Biochemist: The target is a ChsH2 C-terminal OB-fold domain-containing protein from Candidatus Schekmanbacteria: MEKKIKVLKCVRCDKHYLPPVNTCSNCEEIFREFSEEEVEGTGKIYSFTVVRVPSKHYKDLAPYLLAIIELEKGLRLIGRVICDDFSKVQIDQPVRLVSSKDRMHSFALIK

The starting nanobody, numbered sequentially, is: QVQLVESGGGLVQAGGSLRLSCAASGRTFSIDTMGWFRQAPGKEREIVGAINRSGRRTYYADSVRGRVTISRDYAQNTVYLQMNSLKPEDTAVYYCAATDYDIIGSAKYPEVWDYWGQGTQVTVSS

In silico complex, binder last:
């Protein structure tokens, strides 16, 4: 079963946002009524970097690969990509969500 | 909704061989990668080997490379681990694992596996 990510949808224009969001930037107004939805935790790597000296909260994970993941609905988020060989990671590689713990989304390569 | 059941464990003398089997049941049509982990007393669970749906991509841990072979019987939804030249340090509980994705490039990480068996004991005596 694929894991999903909670998102917010503007009830006026249907644009999706990752929380937190206060106003809908697409409507170009102060409009704040949103419904909760979920999107698939599948996506692709938009950009990435290797973190070798982590922040205090992620000390035990270093070194790790940190990526901007492009999900459906045009959403992008930052997550960790689990892999053995960082040199083989490429932009546009497909990934899936495997864990969302401690404010860290972790993804696995599909291939 | 996928269940994995291991069998074939037991006691074997050093230098011997053993074949473990893992039968999958339930929604097996979605399974891509199957594999084996092991956990010795006081140690973390570690990958032994993995094989993808086609059988063309495999992974083996360095500690067992050359001594084990992983294979699948697709008609029976079963994965096998043939272990040869067994050593006392191979003593562990062996776990079958599976996932719906081709994760050979990440096989050593338990987080990427969706389904787990309950394990079968392998004991290698000197």
């Amino acid at each position: 079963m694929e894991k999903k990510i909670k998102v917010l949808k503007c009830v006026r224009c249907d644009k999706h946002y990752l929380p937190p969001v206060n106003t809908c930037s697409n409507c170009e107004e102060i409009f704040r009524e949103f419904s909760e939805e979920e999107v698939e935790g599948t996506g692709k790597i938009y950009s990435f970097t290797v973190v070798r000296v982590p922040s205090k909260h992620y000390k035990d994970l270093a070194p790790y690969l940190l990526a901007i993941i492009e999900l459906e609905k045009g959403l992008r988020l930052i997550g960790r990509v689990i892999c053995d060989d960082f040199s083989k990671v490429q932009i546009d590689q497909p990934v899936r969500l495997v864990s969302s713990k401690d404010r860290m989304h972790s993804f696995a390569l599909i291939k | 909704q996928v269940q994995l059941v291991e069998s074939g464990g037991g006691l074997v003398q050093a230098g011997g061989s053993l074949r473990l089997s893992c039968a999958a049941s339930g929604r097996t049509f979605s399974i891509d990668t199957m594999g084996w982990f092991r956990q010795a007393p006081g140690k973390e669970r570690e990958i032994v080997g993995a094989i993808n749906r086609s059988g063309r991509r495999t992974y083996y841990a360095d500690s067992v490379r050359g001594r084990v072979t992983i294979s699948r019987d697709y008609a029976q939804n079963t994965v096998y681990l043939q272990m040869n030249s067994l050593k006392p340090e191979d003593t562990a509980v062996y776990y079958c694992a599976a996932t719906d994705y081709d994760i050979i490039g990440s096989a050593k990480y338990p987080e990427v596996w969706d389904y787990w068996g309950q394990g079968t004991q392998v004991t290698v005596s000197s």

Structural biologist: All structures and binding effects here are computed predictions, with no experiment behind them.

Biochemist: What happens with I103Q and S106Y in the binder's CDR3?

Structural biologist: I103 grazes target R96 and L109, and S106 hydrogen-bonds to the backbone of target I82. The candidate ranks worse. It has no reliable placement, so contacts cannot explain why.

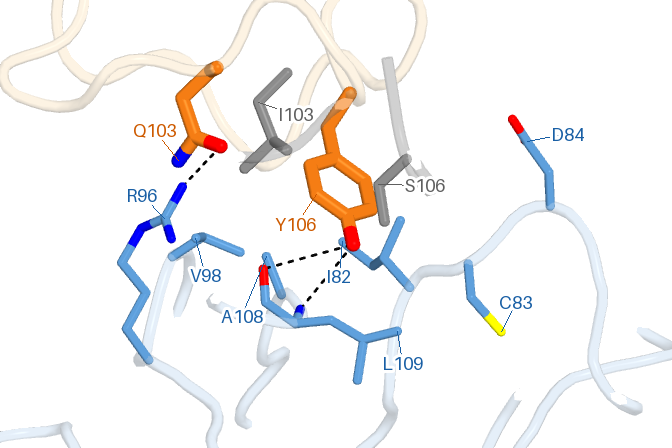
S106Y and I103Q near target I82, R96 and L109, with old side chains gray, new ones orange and target residues blue. Here and below, any dashes link polar atoms that lie close in one sampled model; only those that persist from model to model count as bonds in the text.

Biochemist: And Y101D, I103S and Y115R, also in CDR3?

Structural biologist: Y101 rests against target R96 and I110 and hydrogen-bonds to E2; the other two make only glancing contacts. Predicted affinity is lower. The binding mode is uncertain, though losing the aromatic ring may contribute.

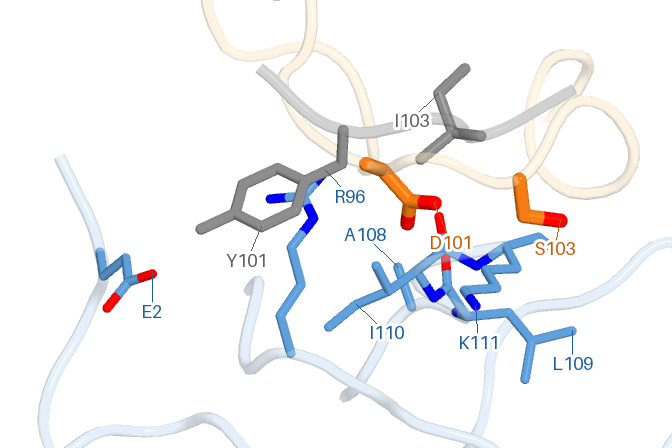
Y101D and I103S overlaid on the parent pose, near target E2, R96 and I110.

Biochemist: What about D102E, G105D and A107V in that loop?

Structural biologist: D102 brushes target I110 and K111, G105 shares a backbone hydrogen bond with target D84, and A107 just reaches D84. This ranks far better and becomes the parent sequence.

E102 now lies against target K111, their backbones hydrogen-bonded. D105 keeps the backbone bond, nestles against target C83, D84 and D85, and adds hydrogen bonds to the D84 and D85 backbone, which may outweigh its repulsion from D84. V107 has no steady contact. Binder I104 gains packing against target L109 and I110 and a backbone bond to L109. The loop seems better seated, but no single substitution can take the credit.

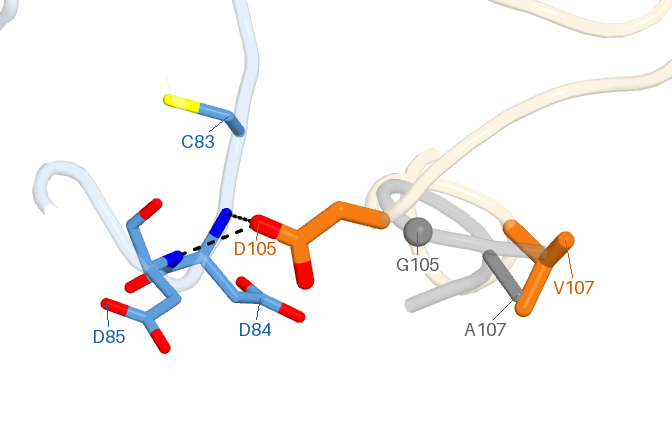
G105D and A107V beside target C83, D84 and D85.

Biochemist: How do I104R, E111F and V112L in CDR3 fare?

Structural biologist: I104 lies along target L109 to K111. E111 forms a salt bridge with target R80, touches I82 and hydrogen-bonds to S99. V112 meets target I82, V98 and A108, its backbone bonding to R96. The candidate ranks far lower, without a dependable pose. Removing a salt bridge and putting charge at a hydrophobic contact could both hurt.

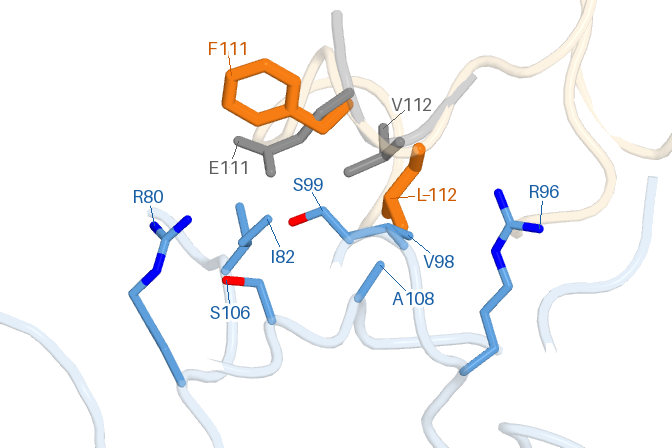
E111F and V112L overlaid on the parent pose, near target R80, I82 and A108.

Biochemist: Suppose the substitutions are Y101D and I104D?

Structural biologist: Both original residues lean on target I110, with Y101 also against target R96 and I104 against L109. Predicted affinity is much lower, and the placement unresolved. Aspartates are probably poor replacements for these packing side chains.

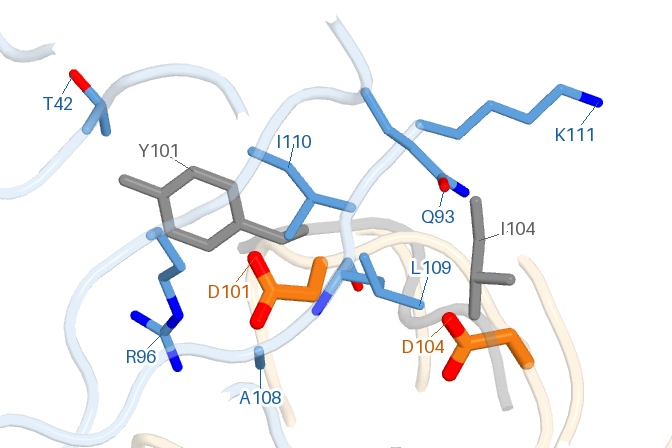
Y101D and I104D overlaid on the parent pose, near target R96, L109 and I110.

Biochemist: What comes of I104L, D105W and S106N?

Structural biologist: I104 and D105 hold the target stretches around L109 and D84, respectively, while S106 touches target I82. This ranks far worse. No trustworthy pose emerges, but tryptophan could hardly reproduce aspartate's side-chain hydrogen bonds.

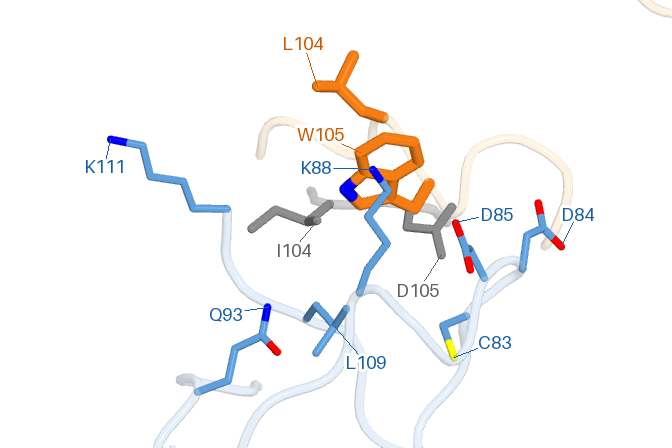
D105W and I104L near target D84, D85 and L109.

Biochemist: And I104W with E111F?

Structural biologist: I104 sits against target L109 and I110, and E111 pairs with target R80. The candidate ranks much lower. Its contacts are uncertain; excess bulk or the missing charge pair might be responsible.

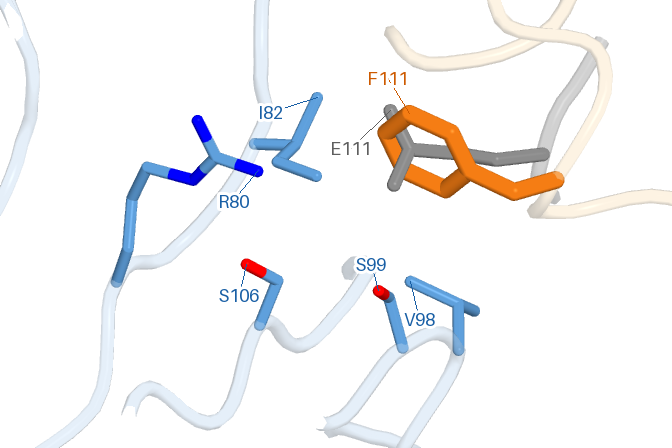
E111F near target R80, I82 and S99.

Biochemist: How about E102N, I104L and D114Q in CDR3?

Structural biologist: E102 and I104 make backbone bonds with target K111 and L109, and D114 forms a salt bridge with target R96. Predicted affinity is far lower, with no settled binding mode. Losing the acids may matter, as may leucine's different branching.

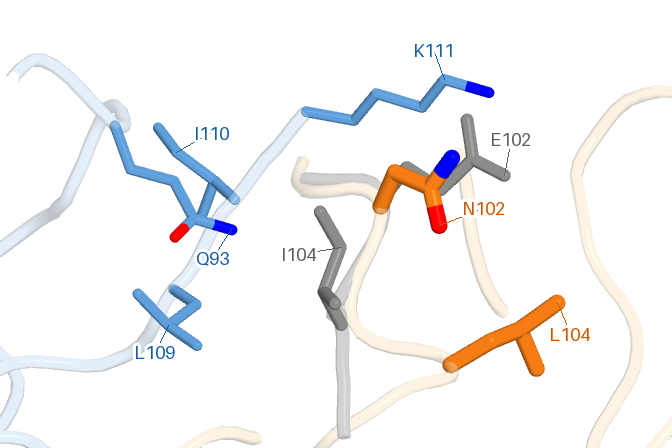
E102N and I104L overlaid on the parent pose, near target L109, I110 and K111.

Biochemist: What does R57S in CDR2 do alongside I103T and D105N?

Structural biologist: R57 is near the similarly charged target K111, I103 skims target L109, and D105 grips the backbone of target D84 and D85. The combination ranks far worse and cannot be placed reliably. It removes like-charge pairings, but asparagine may suit that backbone less well than aspartate.

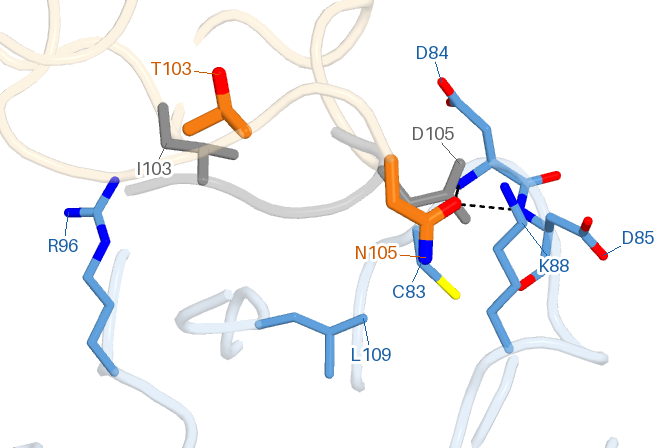
D105N and I103T near target D84, D85 and L109.

Biochemist: And Y101W with I104V?

Structural biologist: Y101 contacts target R96 and I110; I104 contacts target L109 to K111. This ranks higher and is carried forward as the parent sequence.

W101 keeps those partners and also presses against target E2. V104 still meets target L109 and I110 but lacks the backbone bond. Binder E102 trades its backbone bond with target K111 for a salt bridge, while contacts with target V98 and S99 are lost. Perhaps the larger ring adds useful surface while valine preserves isoleucine's beta-branched shape, though their effects aren't separated.

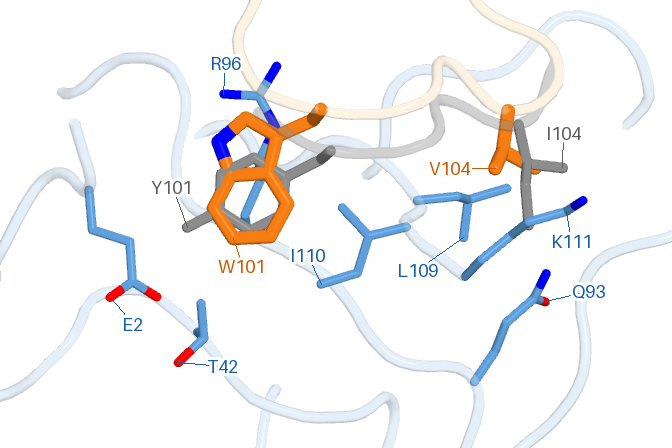
I104V and Y101W near target E2, R96, L109 and I110.

Biochemist: What follows from T99E and Y109L in CDR3?

Structural biologist: T99 hydrogen-bonds to target R96. Y109 covers target I82 to D84 and hydrogen-bonds to D84. The candidate ranks far lower. E99 gains a salt bridge with R96, but the new leucine only grazes I82 and D84, and other loop contacts shift. Losing tyrosine's packing and hydrogen bond plausibly outweighs the gains.

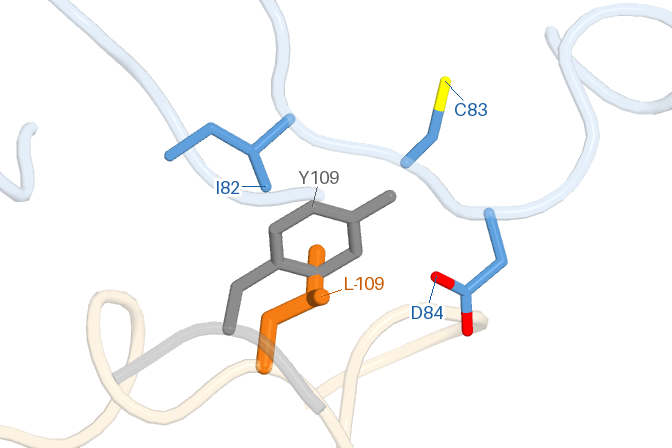
Y109L beside target I82, C83 and D84.

Biochemist: How do R57K, Y109Q and V112I compare?

Structural biologist: R57 neighbours target K111, Y109 spans target I82 to D84, and V112 meets target I82, A108 and R96. Predicted affinity is higher, making this the parent sequence.

K57 and I112 keep the same partners. Q109 lies against target I82 and C83 and hydrogen-bonds to D84 and the C83 backbone. The backbones of binder S106, V107 and K108 now bond to D84 too, although K108's salt bridge and some packing disappear. That hydrogen-bond network may explain the trio's advantage.

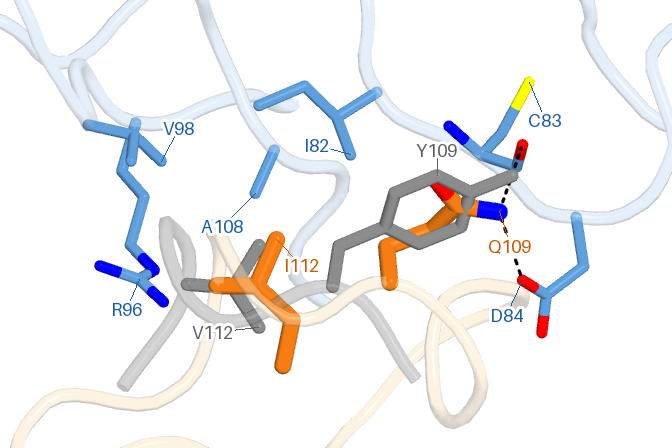
Y109Q and V112I near target I82, C83, D84 and A108.

Biochemist: What if D105G and V107A restore the starting residues?

Structural biologist: D105 engages target D84 and D85, and V107's backbone bonds to D84. This ranks much worse. G105 retains only the backbone bond with D84, A107 has no stable contact, and binder E102 loses its hold on target K111. The aspartate and valine appear to support the wider loop, though their individual shares are unknown.

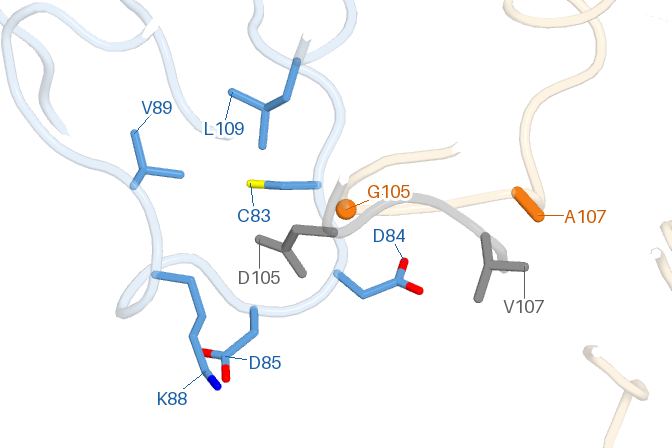
D105G and V107A near target C83, D84 and D85.

Biochemist: And D105N, V107R and I112M?

Structural biologist: D105 and V107 bond to target D84, while I112 fits against target I82 and A108. Predicted affinity is far lower. With the pose uncertain, contacts don't reveal the cause.

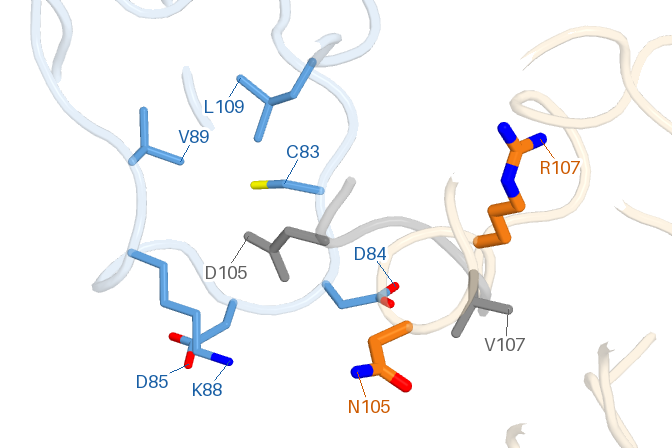
D105N and V107R overlaid on the parent pose, near target D84, D85 and K88.

Biochemist: What about T99A, D100W and E111V in CDR3?

Structural biologist: T99 and D100 lightly touch target R96 and M1, respectively; E111 pairs with target R80 and contacts I82. The candidate ranks far worse, lacking a credible placement. Losing that salt bridge is again a possible cause.

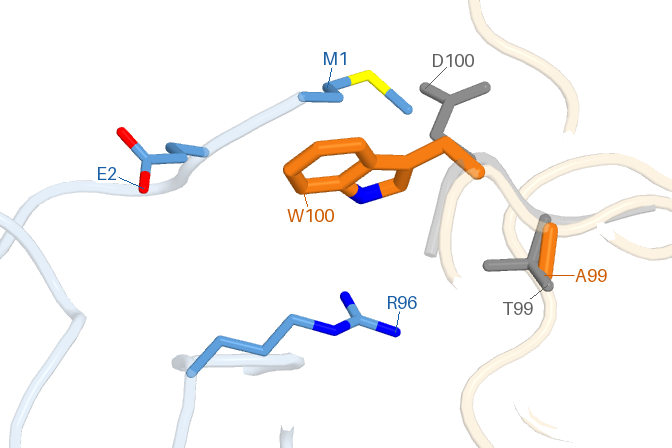
D100W and T99A overlaid on the parent pose, near target M1, E2 and R96.

Biochemist: How does W101E with K108N in CDR3 fare?

Structural biologist: W101 rests on target E2, R96 and I110, and K108 touches target D84, bonding through its own backbone. It ranks much lower. The new contacts are unresolved, but glutamate probably sacrifices the ring's broad packing.

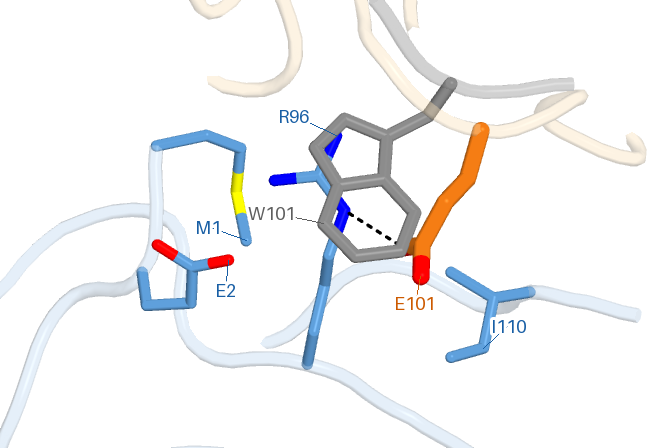
W101E overlaid on the parent pose, near target E2, R96 and I110.

Biochemist: Which design ranks highest overall?

Structural biologist: The one carrying R57K, Y101W, D102E, I104V, G105D, A107V, Y109Q and V112I. It ranks far better than the start, with moderate confidence in its predicted interface: QVQLVESGGGLVQAGGSLRLSCAASGRTFSIDTMGWFRQAPGKEREIVGAINRSGRKTYYADSVRGRVTISRDYAQNTVYLQMNSLKPEDTAVYYCAATDWEIVDSVKQPEIWDYWGQGTQVTVSS

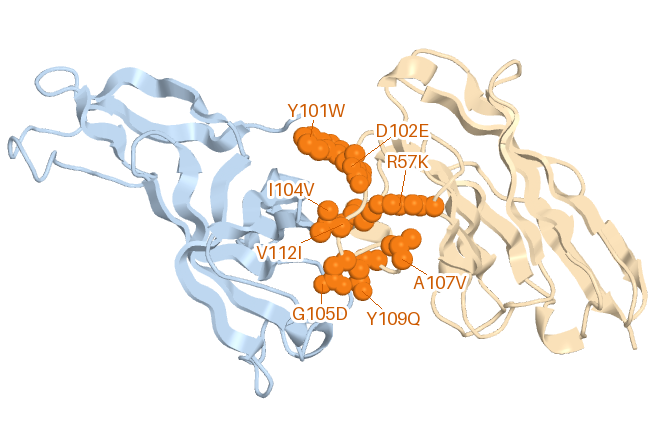
The whole final complex, with the target pale blue, the binder pale orange and side chains differing from the start as orange spheres.

Biochemist: So what does this target want from a binder?

Structural biologist: The predictions favor a CDR3 combining hydrophobic packing with backbone hydrogen bonds. For packing, they favor an aromatic at binder 101 against target R96 and I110, and valine or isoleucine at both 104, against target L109 and I110, and 112, against target I82 and A108. Around target C83 to D85, they favor aspartate at binder 105 together with valine at 107, and a side chain at 109 that both packs and hydrogen-bonds, such as glutamine. Glutamates at binder 102 and 111 complement target K111 and R80.

They disfavor acids at binder 101; charge, extra bulk or leucine at 104; replacing D105; leucine at 109; and hydrophobic residues at 111. Every candidate combines substitutions, so each positional preference remains an inference.